User: A histidine on one helix of my target, O-methyltransferase rstn1 from Aspergillus nomiae NRRL, meets both helices of a 63-residue minibinder. What holds the rest of the interface together?

Target: MSLQPTATEVGTMYDQYTSLLTDVMAGFIHVGYWDDPEREDTIEVATERLTREIGERLSSVRGQRILDVGCGTGKSAVQIATAHDVHITGITVSNHQIELAQSQYESNTKAGQVNFLFANAMDLPFADASFDGAYAIESLVHMDDRRTALTNIARVLRPGSRLAIADLFLDAGCPNPEVLARFHELFQVPPMPSGDDLKALLHQTGFKVIEFTDIRDTSGLSANF

Starting binder: MIRRAIIIGEYLTPAELRAYARELIPELDARFEREYPKLGELEKIVSLAAYRHYRAINVELAQ

Co-folded model of the target and the binder:
Amino acid sequence: MSLQPTATEVGTMYDQYTSLLTDVMAGFIHVGYWDDPEREDTIEVATERLTREIGERLSSVRGQRILDVGCGTGKSAVQIATAHDVHITGITVSNHQIELAQSQYESNTKAGQVNFLFANAMDLPFADASFDGAYAIESLVHMDDRRTALTNIARVLRPGSRLAIADLFLDAGCPNPEVLARFHELFQVPPMPSGDDLKALLHQTGFKVIEFTDIRDTSGLSANF
Amino acid sequence: MIRRAIIIGEYLTPAELRAYARELIPELDARFEREYPKLGELEKIVSLAAYRHYRAINVELAQ
Repeated sequence: MSLQPTATEVGTMYDQYTSLLTDVMAGFIHVGYWDDPEREDTIEVATERLTREIGERLSSVRGQRILDVGCGTGKSAVQIATAHDVHITGITVSNHQIELAQSQYESNTKAGQVNFLFANAMDLPFADASFDGAYAIESLVHMDDRRTALTNIARVLRPGSRLAIADLFLDAGCPNPEVLARFHELFQVPPMPSGDDLKALLHQTGFKVIEFTDIRDTSGLSANF
Repeated sequence: MIRRAIIIGEYLTPAELRAYARELIPELDARFEREYPKLGELEKIVSLAAYRHYRAINVELAQ
């Protein structure tokens, strides 16, 4: 009766897929902003541009406390903290990302300006109204329960604070459900919301949508499906 | 298509959100009436479902 894989063996297989997806997403998951389709910007330059655009839209004031939901390697947090002189707490569910971010980036800023810790957006270990802003760069797409995540983000934000998101959505023109299903299987992401579904979810969790800017420059994730 | 966006939300008090939702509903209806006829058949199915859901959420918030 040992011919079938155990729950542990199945779980190990999913951990291997998740680790591969996390490595791809952690290393280059911040798909950049190519603002000129004819200029050959590197992924690093494009990623730095997207991070700059997010930081500017936070409309932060020096010394404010900002939450980075899904901080990856910590590069975006250091860039924004340095450019705007704010304090950033970066969270991720990857212990590997925490170790990398702490060893390579935490010391690149003022003492205590950038901190990285293990936390899941489904249960944020922060007091109510303890942050002046938050951002999520291509991290919400991976969350099984985006409503709970956004509810928790709202809980830790002071009223009037901004949440800045760069992420994927499904527009009305996506014609092939079989391609979508294959994409979701391959990248192990939950079904993708439409733009209006995402706006509705934001409103449902306490956010007025004050900007929704479609980013024309694609990384190859959307255009060929 | 799968698209990417920069999206900015402002966290509002319940009273502020209620007021915003009340103002938004007629704007959603006008936008839907303008844009829906221009869509292809698959796009219409998806768009109608998303519009109805988004509108229903805002009707609930507007109470």

Model: Besides those helical contacts at target His203, binder residues 2 to 11 form a strand that hydrogen-bonds through its backbone to target strands on either side. All structures and binding effects here are computed predictions, not measurements. Mutations are always in the binder, and their contact partners are target residues. Each round is compared with the baseline, the best design so far.

User: What does Glu10→Leu do? The glutamate rests against Gly160 and Ile210 and pairs with Lys208's backbone.

Model: The mutant is predicted to bind far worse. Its placement on the target is uncertain, so contacts cannot explain why.

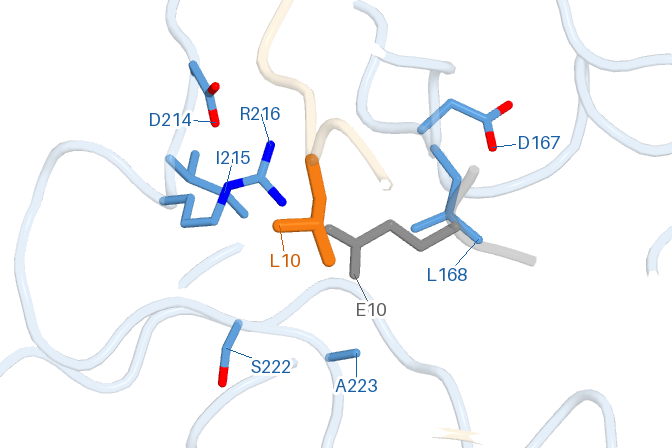
Glu10→Leu near target Asp167 and Ile215, with the old binder overlaid on the new pose (old side chain gray, new orange, target blue). In every panel, a dashed line is a polar contact in that particular model; the discussion ignores those that don't recur across predictions.

User: And Met1→Gln? The methionine's backbone hydrogen-bonds to Asp171 and Gly173.

Model: Predicted binding is worse. Glutamine keeps those bonds, leaving the cause unclear.

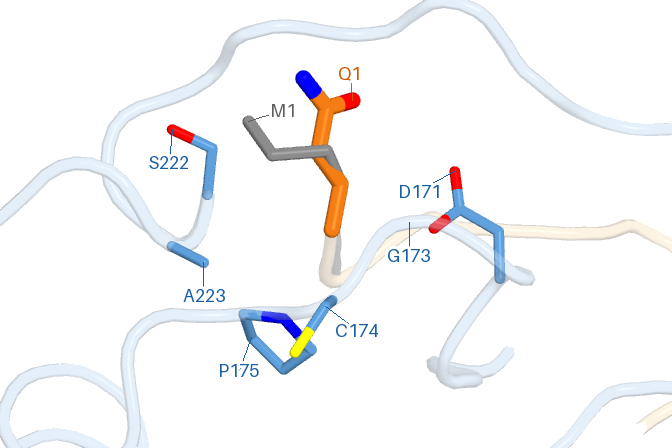
Met1→Gln beside target Asp171 and Gly173.

User: What about Tyr11→Ala + Leu24→Thr? Tyr11 fills a pocket of Ala154, Leu157, Arg158, Pro159, Gly206 and Phe207, while Leu24 grazes His203.

Model: The pair is predicted to bind worse. Alanine keeps its backbone bonds but packs against only Leu157 and Phe207; threonine still grazes His203. An underfilled pocket is plausible, though neither mutation is isolated.

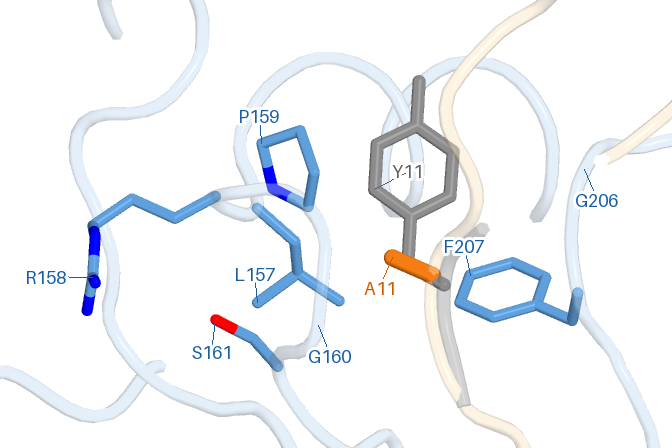
Tyr11→Ala with target Leu157, Pro159 and Phe207.

User: How about Arg3→Trp + Ala5→Phe? Arg3 forms salt bridges with Asp171 and Asp214, and Ala5 touches Phe169 and Phe212.

Model: Worse binding is predicted. Tryptophan hydrogen-bonds to Asp171, and phenylalanine extends to Thr213 and Asp214. Lost charge pairing or crowding along the strand could be responsible.

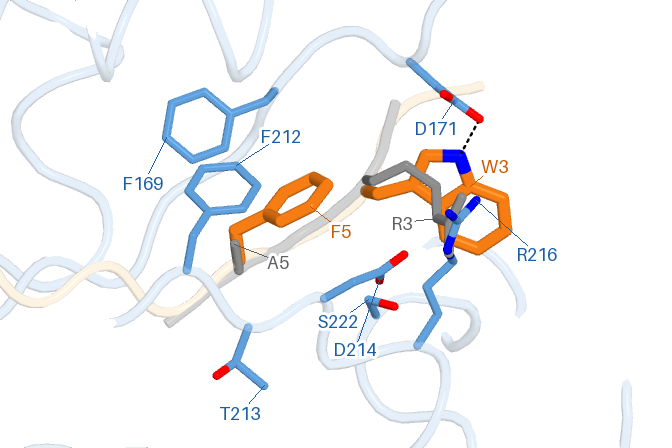
Arg3→Trp + Ala5→Phe among target Phe169, Asp171, Phe212 and Asp214.

User: Take Tyr11→Met + Glu43→Met, replacing the pocket tyrosine and a glutamate that brushes Ala172.

Model: This design is predicted to bind far worse. Met11 touches Ala154, Leu157, Pro159 and Phe207. Met43 now meets Ala154, Thr205 and Gly206, suggesting that the binder's second helix has shifted, but either mutation could be at fault.

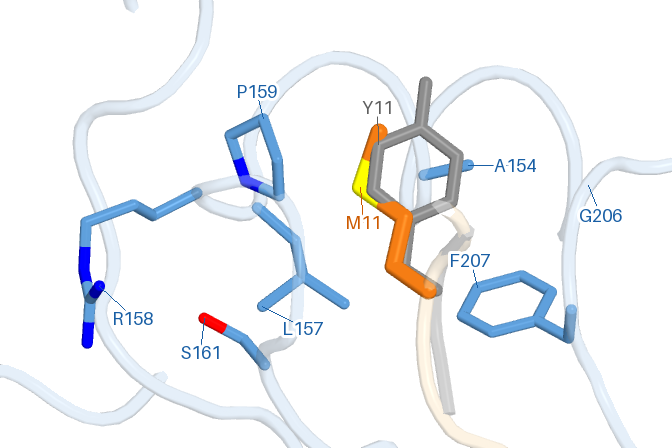
Tyr11→Met with target Ala154, Leu157 and Phe207.

User: What of Leu42→Ala + Tyr54→Arg? Leu42 has no lasting contact; Tyr54 lies against Lys199, Ala200 and His203.

Model: Together they are predicted to bind worse. Ala42 stays clear, and arginine only skims Ala200 and Gln204. Losing the ring's packing on the target helix may be the cost.

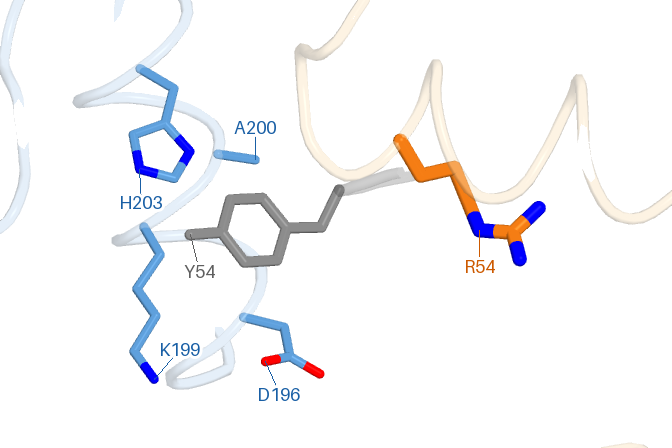
Tyr54→Arg near target Lys199, Ala200 and His203.

User: And Arg4→Asn + Tyr20→Gln? Arg4 has a salt bridge to Glu138 and touches Leu168 and Ile215. Tyr20 leans on His203 and Lys208.

Model: Predicted binding is about the same, so the baseline stays. Asparagine keeps Ile215 but loses the salt bridge, while glutamine keeps His203 and hydrogen-bonds to Phe207's backbone. Gain and loss may cancel.

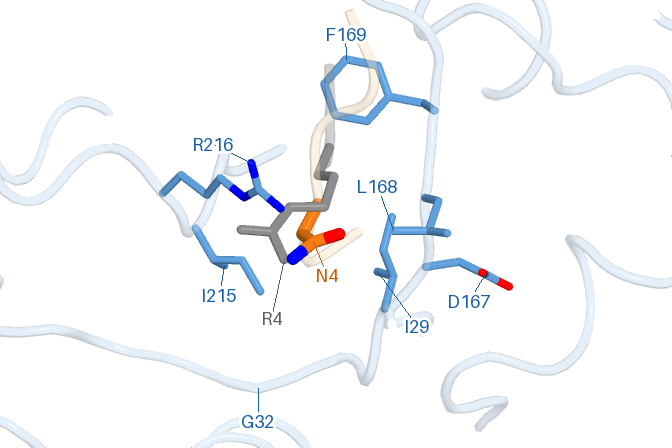
Arg4→Asn beside target Leu168 and Ile215.

User: What does Tyr54→Glu do alone, at that patch around Ala200?

Model: It is predicted to bind worse. Glutamate makes just a backbone hydrogen bond to Gln204, and binder Ile57 loses its packing too. The patch seems to prefer a ring to a flexible charged chain.

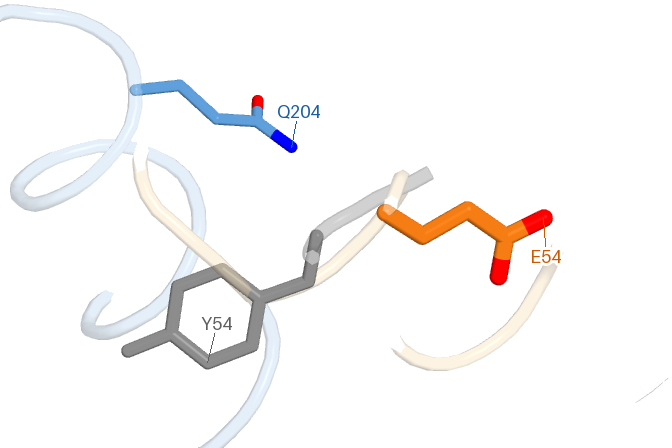
Tyr54→Glu near target Gln204, with the old binder overlaid on the new pose.

User: Then Ser47→Met + Tyr54→Trp? That changes the same tyrosine and a serine with no regular partner.

Model: Again the prediction is worse binding. Tryptophan retains Lys199, Ala200 and His203, and Met47 finds no partner, but binder Ile57 loses Ala200. The larger ring may disturb its neighbor.

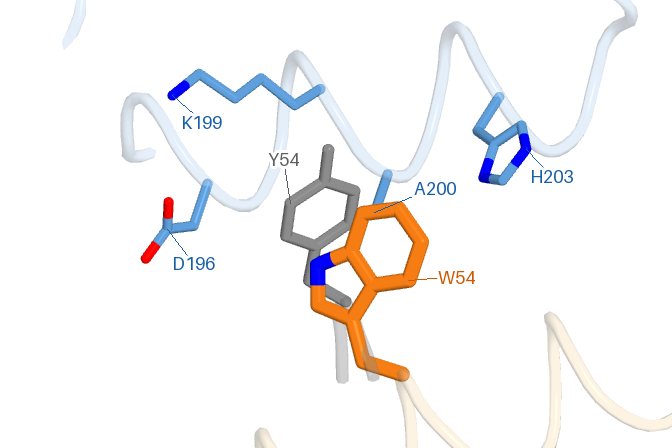
Tyr54→Trp against target Lys199, Ala200 and His203.

User: How does Tyr11→Phe + His53→Lys fare? Tyr11 occupies the pocket; His53 hardly reaches Asp197 and Ala200.

Model: This round leaves predicted binding essentially unchanged, and the starting design remains the baseline. Phenylalanine keeps the pocket contacts, suggesting the hydroxyl is dispensable. Lysine gains a salt bridge to Asp197 without evident benefit.

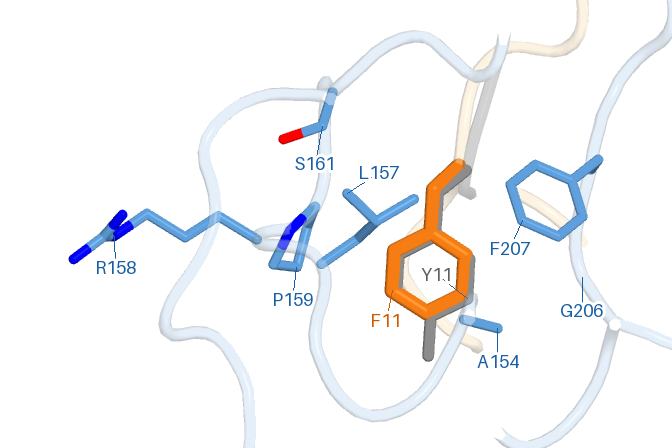
Tyr11→Phe with target Leu157, Pro159 and Phe207.

User: And Tyr11→Ile alone, in the same pocket?

Model: It is predicted to bind better and becomes the baseline. Isoleucine touches Ala154, Leu157, Pro159 and Phe207 and keeps the backbone bonds to Gly160 and Ser161. A compact, branched side chain may suit this hydrophobic pocket, though methionine reaches the same residues, so contacts alone don't explain the gain.

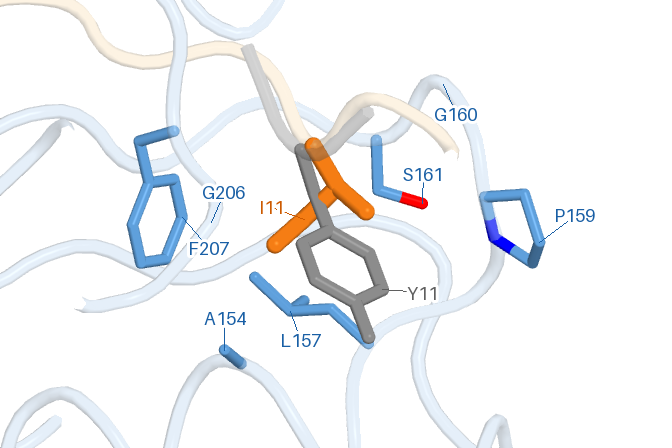
Tyr11→Ile among target Ala154, Leu157, Pro159 and Phe207.

User: What about Met1→Val + Ile2→Tyr? Met1 bonds to Asp171's backbone, and Ile2 sits against Leu168, Phe183 and Met192.

Model: Little changes in predicted binding, so neither is kept. Valine preserves the backbone bond. Tyrosine hydrogen-bonds to His184 and Met192's backbone, perhaps only repaying the cost of burying its hydroxyl.

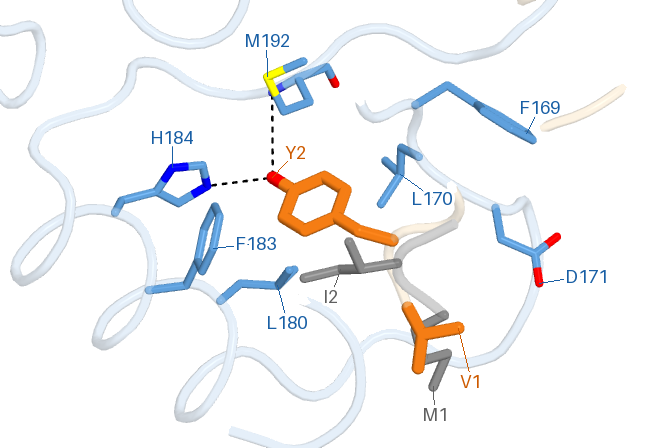
Met1→Val + Ile2→Tyr near target Asp171, Phe183, His184 and Met192.

User: Consider Ile8→Thr + Asn58→Tyr. Ile8 touches Arg57, Arg162, Ala164, Ile210 and Glu211; Asn58 hydrogen-bonds to His203.

Model: The pair is predicted to bind slightly better, and both carry forward. Threonine adds a hydrogen bond to Glu211, while tyrosine both bonds to and packs against His203. A small polar residue may suit position 8's charged surroundings, but the credit cannot be divided.

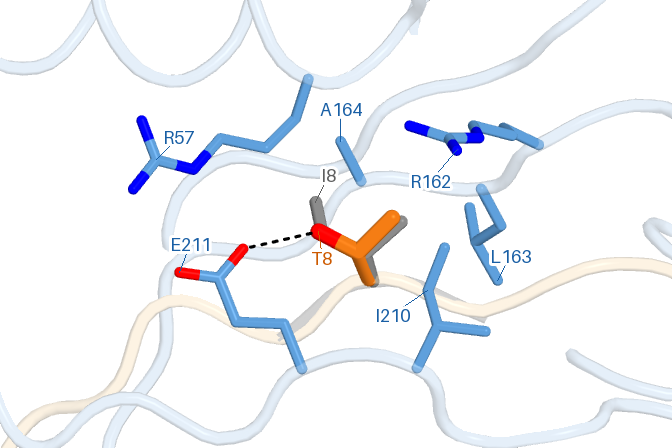
Ile8→Thr beside target Arg57, Ile210 and Glu211.

User: And Pro26→Val + Ser47→Gln? Neither original residue touches the target consistently.

Model: Slightly better binding is predicted, so both join the baseline. The new residues also stay off the target. Removing a proline might steady the binder's first helix, but the contacts offer no explanation.

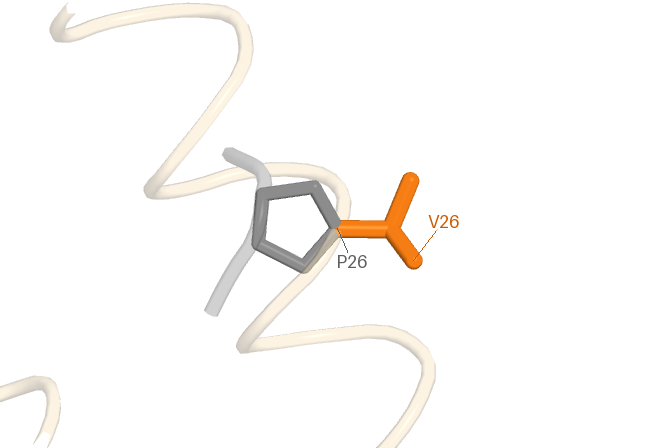
Pro26→Val, with no target residue near enough to draw.

User: What happens with Ile6→Asn + Tyr20→Leu? Ile6 contacts Leu50, Arg57 and Ile215. In this baseline, Tyr20 touches His203 and Lys208 and bonds to Val209's backbone.

Model: That design is predicted to bind worse. Asparagine loses Leu50, and leucine keeps only Lys208. Reduced hydrophobic packing or the missing hydrogen bond could account for it.

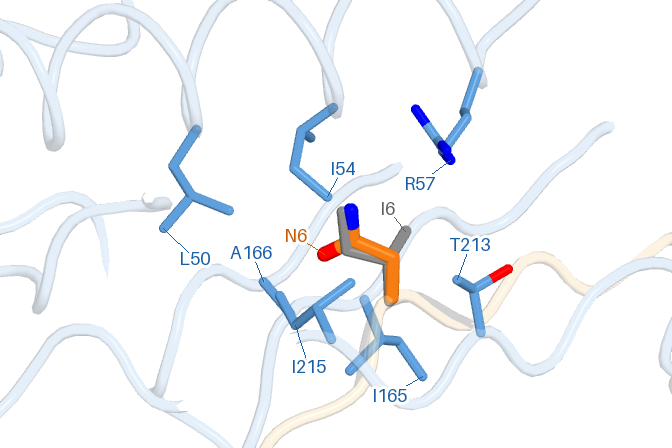
Ile6→Asn among target Leu50, Arg57 and Ile215.

User: How about Ile11→Leu + Glu41→Gly? Ile11 holds the pocket around Leu157 and Phe207; Glu41 has no stable partner.

Model: Predicted binding is comparable, and the baseline stands. Leucine keeps the pocket contacts and adds Gly206, while glycine stays clear. The pocket apparently accepts either branched side chain.

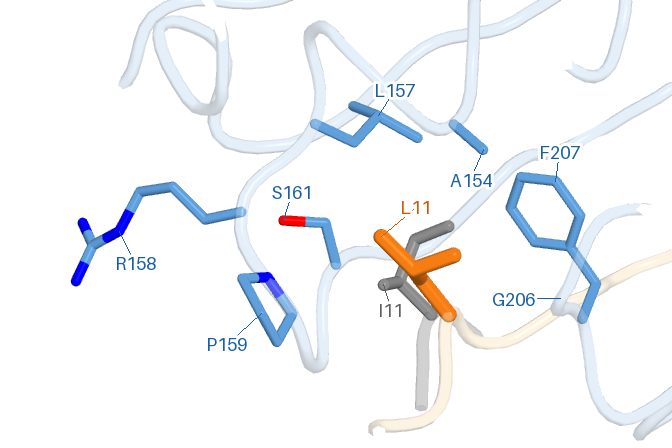
Ile11→Leu with target Leu157, Gly206 and Phe207.

User: Which design is best overall?

Model: The one carrying Ile8→Thr + Tyr11→Ile + Pro26→Val + Ser47→Gln + Asn58→Tyr. It is predicted to bind far better than the start, with a confidently modelled interface.

Final binder: MIRRAIITGEILTPAELRAYARELIVELDARFEREYPKLGELEKIVQLAAYRHYRAIYVELAQ

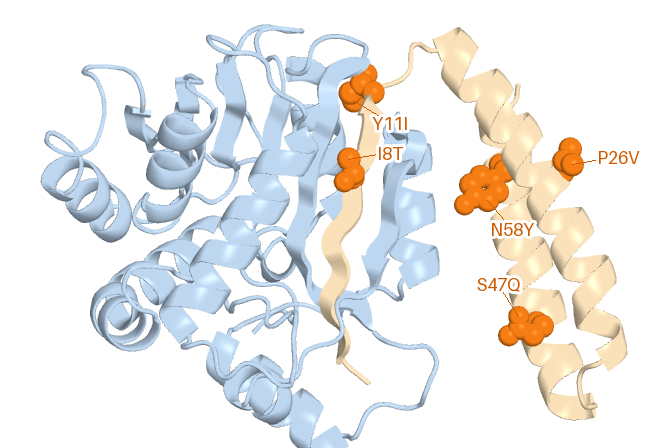
The final complex, with the target pale blue, the binder pale orange and the changed side chains as orange spheres.

User: So what does this target want from a binder?

Model: The predictions favor a strand paired on both edges, with a branched hydrophobic residue at binder position 11; isoleucine there is the only gain traced to a single mutation. They support keeping binder Glu10 and, from paired mutations, a positive Arg3 near target Asp214, a small Ala5, a hydrophobic Ile6 and a polar Thr8 beside target Glu211. Binder positions 2 and 4 appear more tolerant.

On the binder's helices, they favor Tyr54 against target Ala200 and, more tentatively, residues at 20 and 58 that can both pack and hydrogen-bond around target His203. They argue against glutamine at binder position 1, leucine at 10 and glutamate at 54. With less certainty, they also discourage arginine or tryptophan at 54, bulky rings at 3 and 5, and alanine or methionine at 11.